# Side-chain changes in a nanobody against a DUF551 protein

The target, a DUF551 domain-containing protein from Enterobacterales: MNWTSVKFKMPETTKMISWFIVNTAKGVGVTTYSPLDGFSTTVFIDNSEYHGVEVTHWIPIPPPPAE

The starting nanobody (VHH): EVQLVESGGGLVKPGGSLRLSCAASGFTFSDYYMAWFRQAPGKEREFVSAINGRGPALYADSVKGRFTISRDNAKNSLYLQMNSLRAEDTAVYYCAAGKLTPTSFEYWYWGQGTLVTVSS

A model of the two together, with the target as the first chain:
């Protein structure tokens, strides 16, 4: 599982909103992506919500493990 | 009050074209994501296309390359150009307006629909 830089490419999806693991200056967290607007600048790290935060890299949330 | 009024539906032969319009009033049009949905008899309403306030657009795979969504913010109007129509495109087409939040997306307003029938 490797980080993808937003400078290289954005997620490809047909869903209006999807969750991703993201890297930011505030740390690693999760946020949403829309193909119409890009990544949300509201990022959730641990139990905290950060605003105005720029995503630099992303990883897809993996599917549940196979048994 | 908020109104979304669709027009441009009708009967067309397979391979033909139609252009749908949606006239919006009662809200700040440019602040909303606009979308087209459709519902065939006996089926669930399905996503067709959406466009944000600046112009980027999203299409369902079934219509990509055949349909083009556009908007005119000065006229508070949304459009759907439908080309290469197929029988499977027969449905009532709905205009919708929605908002994106950091955690969710919801369509808040819906039109009454316009019927498109594609029949040989």
């Amino acid at each position: 599982m490797n980080w993808t830089s937003v400078k290289f490419k954005m997620p490809e999806t047909t869903k209006m909103i999807s969750w991703f693991i993201v890297n930011t200056a505030k740390g690693v967290g999760v946020t949403t992506y829309s193909p119409l607007d890009g990544f949300s600048t509201t990022v959730f790290i641990d139990n905290s919500e950060y605003h105005g935060v720029e995503v630099t890299h992303w990883i897809p949330i993996p599917p549940p493990p196979a048994e | 009050e908020v109104q979304l009024v669709e027009s441009g539906g009708g009967l067309v032969k397979p391979g033909g074209s139609l252009r749908l319009s949606c006239a919006a009033s009662g809200f700040t049009f440019s602040d909303y994501y606009m979308a087209w949905f459709r519902q065939a008899p006996g089926k669930e309403r399905e996503f067709v296309s959406a466009i944000n306030g600046r112009g980027p657009a999203l299409y369902a795979d079934s219509v990509k390359g055949r349909f083009t969504i556009s908007r005119d913010n000065a006229k508070n109007s949304l459009y759907l150009q439908m080309n290469s129509l197929r029988a499977e495109d027969t449905a009532v087409y709905y205009c919708a307006a929605g908002k994106l939040t950091p955690t969710s997306f919801e369509y808040w307003y819906w039109g009454q629909g316009t019927l498109v029938t594609v029949s040989s």

The site combines target strand residues, including W19, T32, S34, D37, T42 and F44, with loop residues such as T14, M16, I17, P35 and L36. Much of this surface is hydrophobic, while D37 carries a negative charge. All three binding loops of the nanobody, CDR1 to CDR3, touch it. Numbering runs sequentially along each chain and follows no antibody scheme.

Every structure and effect described here is computed by a structure prediction model, and none is measured. Each variant makes one change to the nanobody and is compared with the reference, the best design up to that point.

## Around target L36, T42 and M16

Variant 1. In CDR2, L58 rests against target T14, P35 and L36. What does L58Y do?

Prediction: The variant is less likely to bind, by the model, and has no reliable placement on the target. The longer, rigid tyrosine may fit poorly where leucine meets these loops. L58 stays.

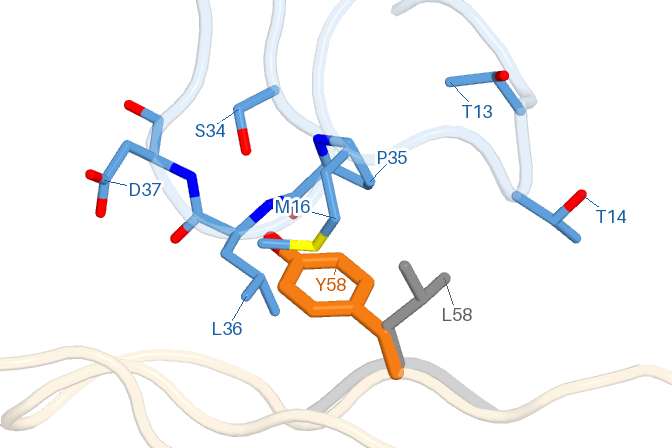
L58Y laid onto the reference pose near target T14, P35 and L36, with the old side chain gray, the new one orange and target residues blue. Dashes in these pictures mark polar contacts in a single prediction; the text follows the consensus of the predictions, so the two can differ.

Variant 2. P102 in CDR3 touches target T42, and its backbone hydrogen-bonds to target T32. How does P102Y fare?

Prediction: The change is predicted to diminish binding, and the complex becomes uncertain. Proline restricts the backbone, so it may hold CDR3 in a shape that presents the hydrogen bond to the target strand. P102 is kept.

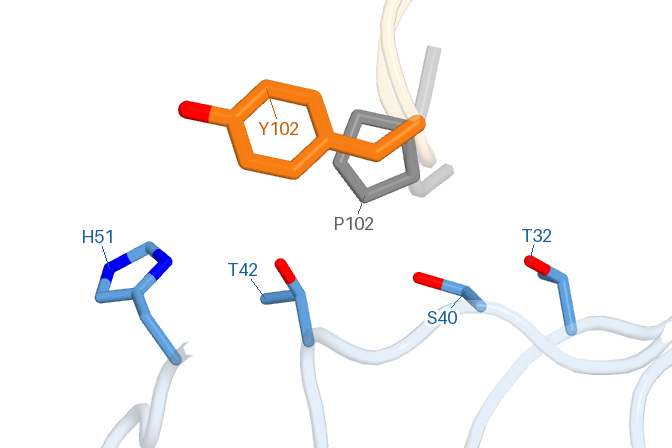
P102Y with target T32, S40, T42 and H51.

Variant 3. Y33 in CDR1 lies against target M16, L36 and D37 and hydrogen-bonds to that aspartate. What follows from Y33F?

Prediction: Predicted affinity falls, and the model settles on no clear arrangement. Phenylalanine is tyrosine without the hydroxyl, which suggests that the bond to target D37 matters. The reference keeps Y33.

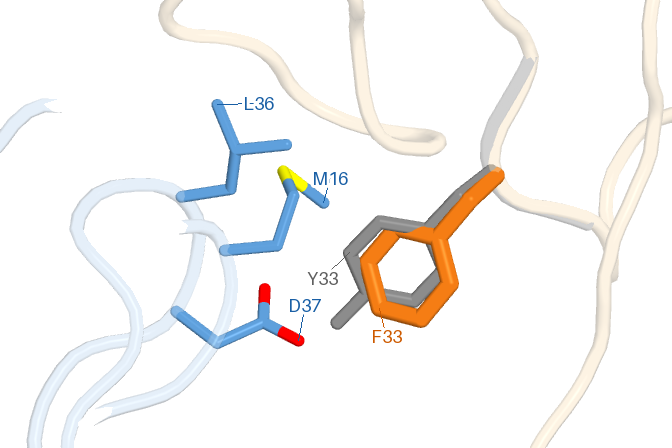
Y33F laid onto the reference pose, with target M16, L36 and D37.

Variant 4. F105 in CDR3 covers target M16 and I17. What is the effect of F105W?

Prediction: By the model, this nanobody is less likely to bind, and its contacts cannot be read with confidence. Tryptophan is also aromatic, but its double ring may be too broad for this hydrophobic patch. F105 remains.

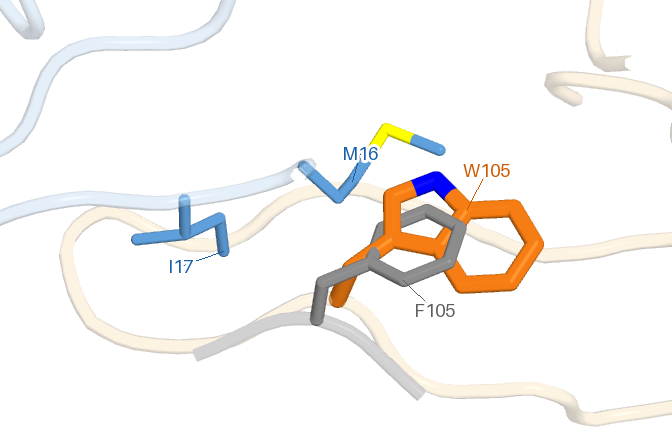
F105W beside target M16 and I17.

Variant 5. I51 in CDR2 only grazes target L36. What happens with I51M?

Prediction: Predicted affinity falls, with no dependable complex. So faint a contact does not explain the result, although isoleucine may support the CDR2 backbone from within the nanobody. The change is dropped.

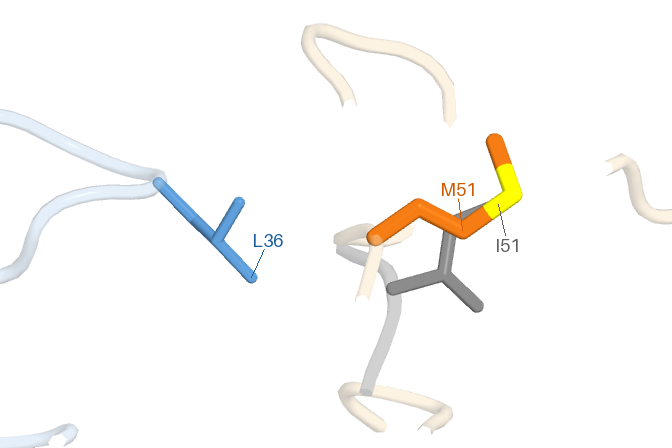
I51M near target L36.

## CDR3 and CDR2 beside the target's M16 loop

Variant 6. Y107 in CDR3 makes glancing contact with target M16. How does Y107W compare?

Prediction: The change is predicted to boost binding greatly. W107 now sits against target M16, and the larger ring probably buries more of the methionine's nonpolar side chain. Target S34 also gains a hydrogen bond from nanobody Y33 and contact with nanobody L100, so part of the benefit may arise elsewhere. Y107W enters the reference.

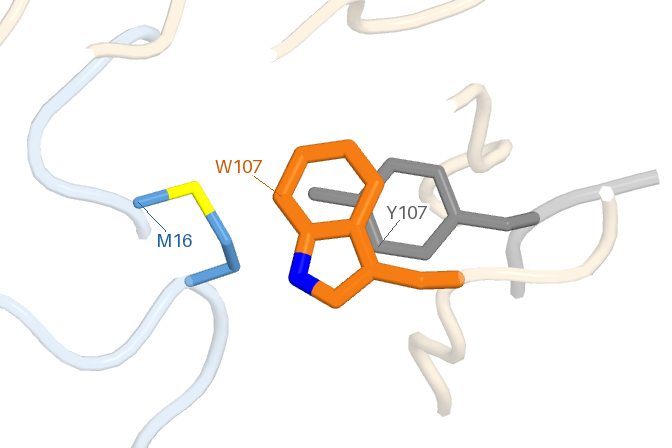
Y107W beside target M16.

Variant 7. In this reference, L58 contacts target T14 and P35. What does L58F do?

Prediction: Predicted affinity falls sharply. F58 keeps those contacts and adds target K15, M16 and L36, while nanobody F47 reaches target M16. However, nanobody Y33 loses target M16 and its bond to target S34, and nanobody N52 no longer packs against target L36. The ring seems to gain its contacts by disturbing more useful ones. L58 stays.

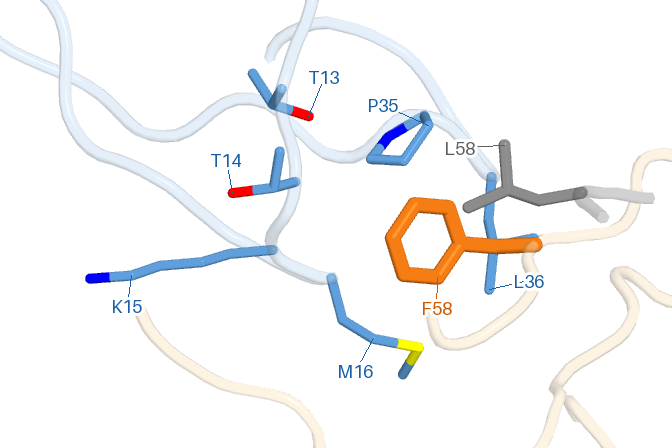
L58F among target T14, K15, M16, P35 and L36.

Variant 8. F105 still spans target M16 and I17. What comes of F105V?

Prediction: The variant is less likely to bind, by the model. V105 touches target M16 but misses I17. Nanobody L100 also loses target I17, and the bond from nanobody Y33 to target S34 disappears. Valine is probably too short to cover the patch, and F105 is retained.

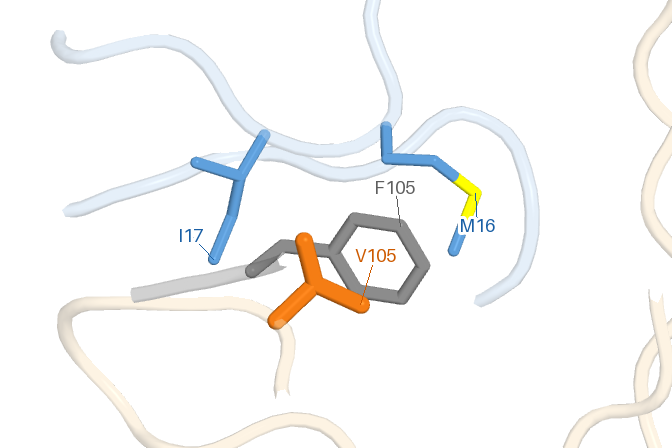
F105V with target M16 and I17.

Variant 9. S104 in CDR3 brushes target I17. What is the effect of S104F?

Prediction: This change is predicted to diminish binding severely, and the nanobody's position becomes uncertain. Although the nearby isoleucine is hydrophobic, there may be no room for a ring, or the loop may need a small residue to keep its shape. S104 stays.

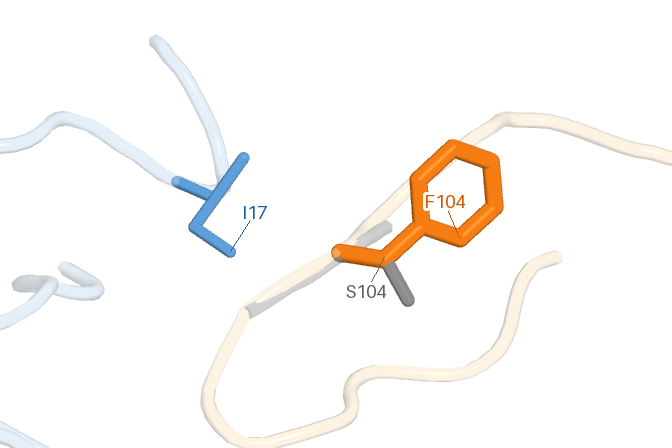
S104F near target I17.

Variant 10. A50 in CDR2 sets its methyl group against target M16. How does A50F fare?

Prediction: By the model, the variant is far less likely to bind, and no trustworthy complex emerges. Nanobody Y33, F105 and W107 already surround that methionine, so another ring probably crowds the space. The reference keeps A50.

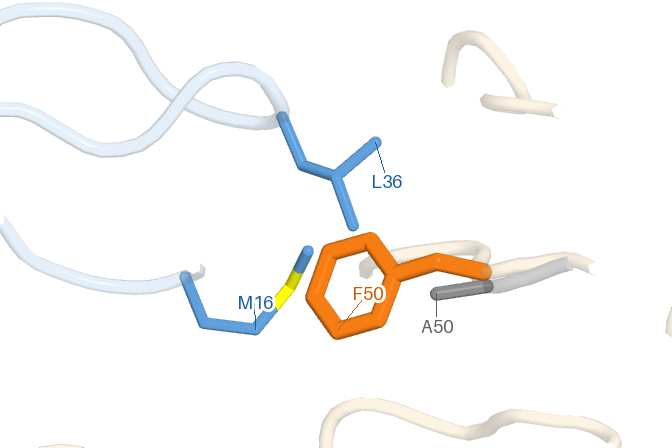
A50F laid onto the reference pose, with target M16 and L36.

## The CDR1 and CDR2 edges of the interface

Variant 11. D31 in CDR1 has no consistent contact with the target. What happens with D31N?

Prediction: Predicted affinity falls. N31 makes no lasting contact either. The change removes a negative charge while keeping nearly the same shape, but the contacts offer no explanation for the outcome. D31 remains.

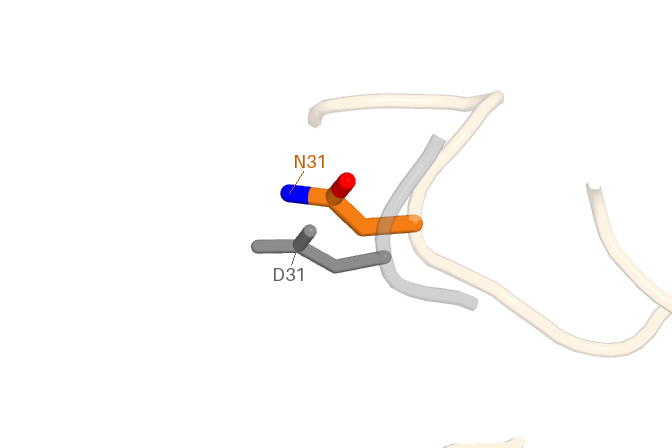
D31N, with no target residue near enough to draw.

Variant 12. P56 in CDR2 lies just within reach of target L36. What does P56N do?

Prediction: Predicted affinity rises. N56 hydrogen-bonds to the backbone of target L36, although nanobody L100 gives up a contact with target D37. The new bond is the likely reason, since asparagine offers polar groups that proline's ring lacks. P56N joins Y107W in the reference.

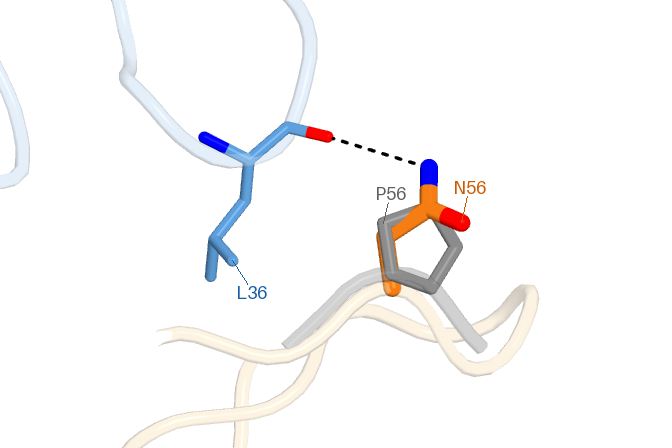
P56N beside target L36.

Variant 13. L58 continues to touch target T14 and P35. How does L58Y fare with W107 and N56 in place?

Prediction: It is predicted to diminish binding greatly. Y58 meets target M16, P35 and L36 but leaves T14. Nanobody Y33 and A50 both lose target M16, and Y33 loses its bond to target S34. As with phenylalanine, a ring here appears to displace its neighbours from the methionine. L58 is kept.

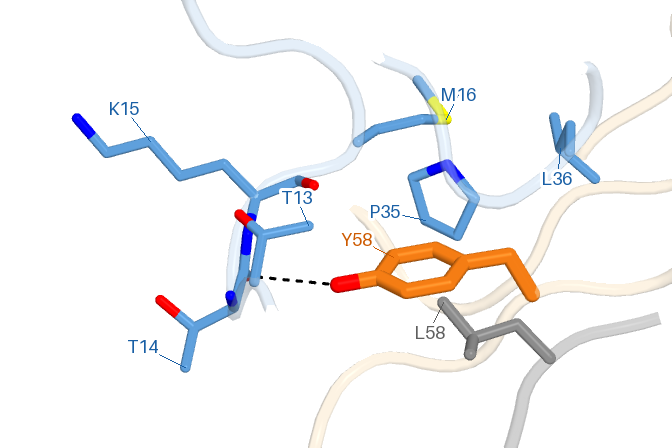
L58Y among target T14, K15, M16, P35 and L36.

## Aromatic positions in CDR1 and CDR3

Variant 14. Y33 now hydrogen-bonds to target S34 and D37 while lying against target M16, L36 and D37. What follows from Y33N?

Prediction: The nanobody is far less likely to bind, by the model, and cannot be placed reliably. Asparagine can form hydrogen bonds, but it probably lacks both the reach and the nonpolar surface needed here. Y33 stays.

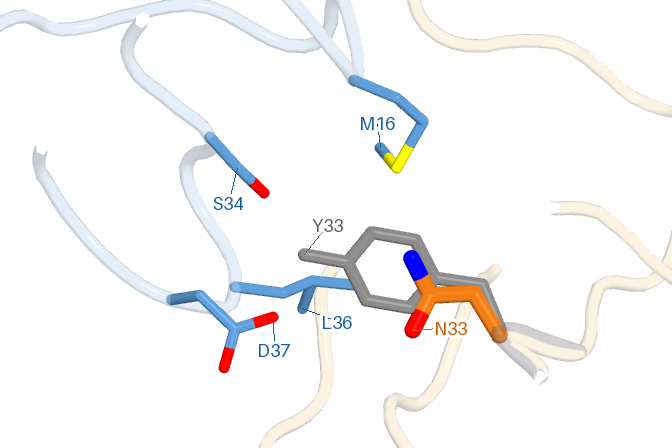
Y33N laid onto the reference pose, with target M16, S34, L36 and D37.

Variant 15. F105 rests on target M16 and I17 in this reference too. What does F105V do alongside N56?

Prediction: Predicted affinity falls again. V105 holds only target M16, nanobody L100 loses target I17, and nanobody Y33 loses its bond to target S34. Nanobody F47 and L58 gain contact with target M16, which apparently cannot make up for the missing ring. The reference is unchanged.

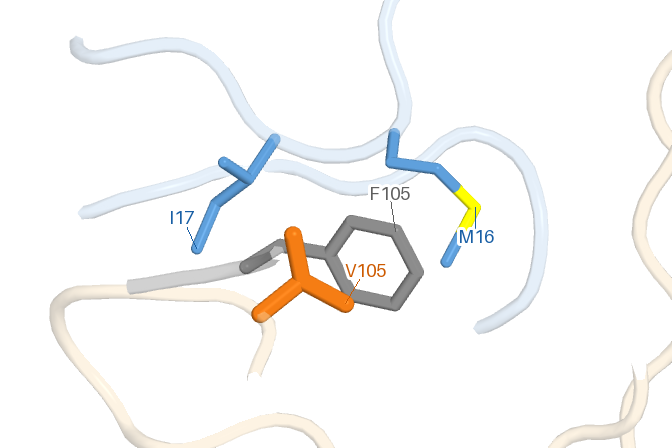
F105V next to target M16 and I17.

Variant 16. At the same contact between nanobody F105 and target M16 and I17, how does F105I compare?

Prediction: The change is predicted to diminish binding steeply, leaving no well-defined complex. Together with valine and tryptophan, this suggests that the patch suits phenylalanine's size and flat shape, and that hydrophobicity alone is insufficient. The contacts do not show why isoleucine costs more than valine. F105 remains.

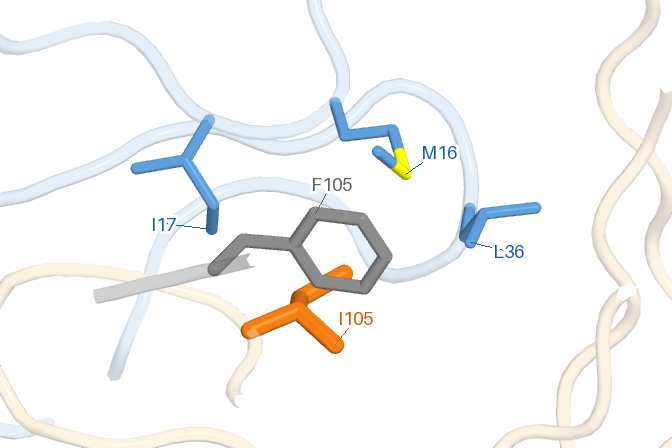
F105I with target M16, I17 and L36.

Variant 17. Y33 has nonpolar partners in target M16 and L36, and polar ones in target S34 and D37. What is the effect of Y33L?

Prediction: Predicted affinity falls a long way, and the model is unsure where the nanobody sits. Leucine is hydrophobic but has neither a flat ring nor a hydroxyl, so it probably cannot serve both kinds of partner. Y33 is retained.

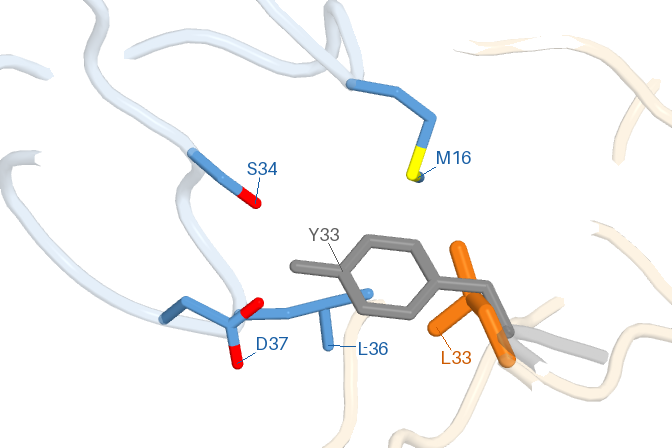
Y33L among target M16, S34, L36 and D37.

Variant 18. W108 in CDR3 makes no persistent contact with the target. What happens with W108D?

Prediction: The variant is more likely to bind, by the model. D108 has no regular target partner either, so direct contacts do not account for the gain. Replacing a bulky ring with a small, charged group might influence how CDR3 sits. W108D is carried into the reference.

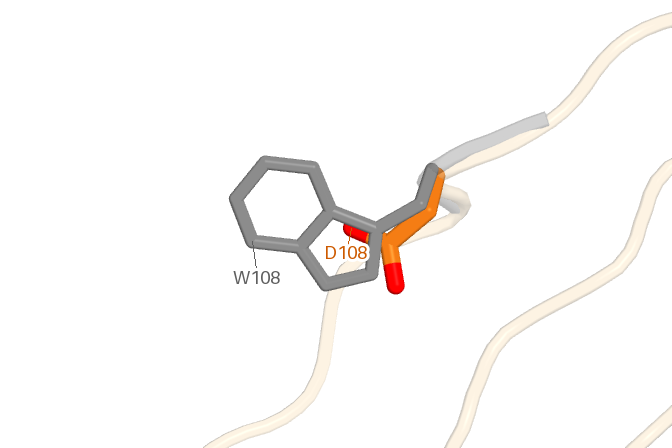
W108D, with no target residue close enough to show.

Variant 19. Y33 still touches target M16, L36 and D37, with hydrogen bonds to target S34 and D37. How does Y33R fare?

Prediction: It is predicted to diminish binding greatly. R33 forms a salt bridge with target D37 and touches L36, but loses target M16 and S34. Elsewhere in the nanobody, R54 loses its own salt bridge to target D37, N56 its bond to target L36, and A50 its contact with target M16. The new charge pair seems to come at the expense of a wider network. Y33 stays.

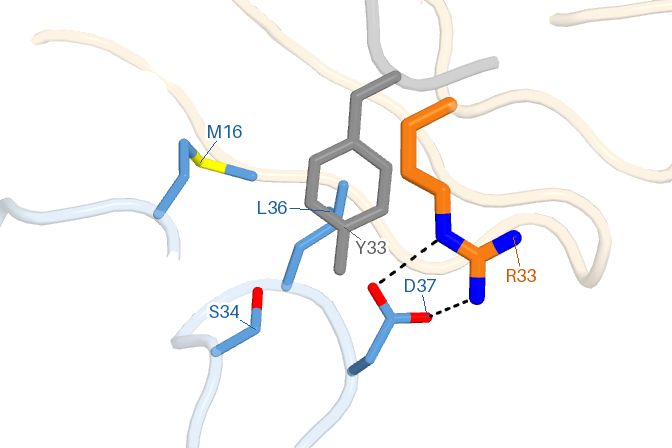
Y33R with target M16, S34, L36 and D37.

## The whole interface

The best design overall is variant 18, which carries P56N, Y107W and W108D. By the model, it is far more likely to bind than the starting nanobody, and its interface is predicted with confidence.

Its sequence: EVQLVESGGGLVKPGGSLRLSCAASGFTFSDYYMAWFRQAPGKEREFVSAINGRGNALYADSVKGRFTISRDNAKNSLYLQMNSLRAEDTAVYYCAAGKLTPTSFEWDYWGQGTLVTVSS

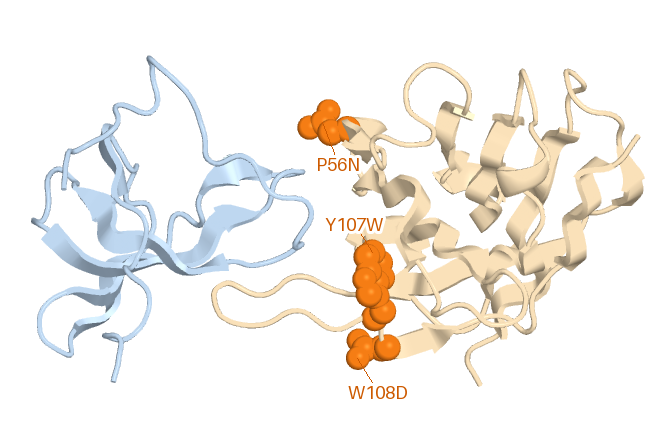
The final complex, with the target pale blue, the nanobody pale orange and the side chains from P56N, Y107W and W108D as orange spheres.

## What this target wants from a binder

The predictions favor a closely fitted hydrophobic cover for target M16, made from nanobody Y33, A50, F105 and W107. Each position has its own preferred size: small alanine at 50, phenylalanine at 105, where it joins L100 on target I17, and the larger tryptophan at 107. Nearby, leucine at 58 suits target T14 and P35.

Around target S34, L36 and D37, they favor well-placed polar groups. Tyrosine at nanobody position 33 supplies both ring and hydroxyl and outperforms every replacement tried. Nanobody N52 and N56 hydrogen-bond to the backbone of target L36, while N52 and R54 engage target D37. On the target's strands, nanobody P102 meets T32 and T42, and nanobody T103 meets W19 and F44. Positions 52, 54, 100 and 103 are never varied, so their roles rest on modelled contacts alone.

The predictions also favor aspartate at nanobody positions 31 and 108 and isoleucine at 51, for reasons the contacts leave open. They weigh against aromatic rings at 50, 58, 102 and 104, and against new contacts, even a salt bridge, that disturb the packing around target M16 or the hydrogen bonds beside it.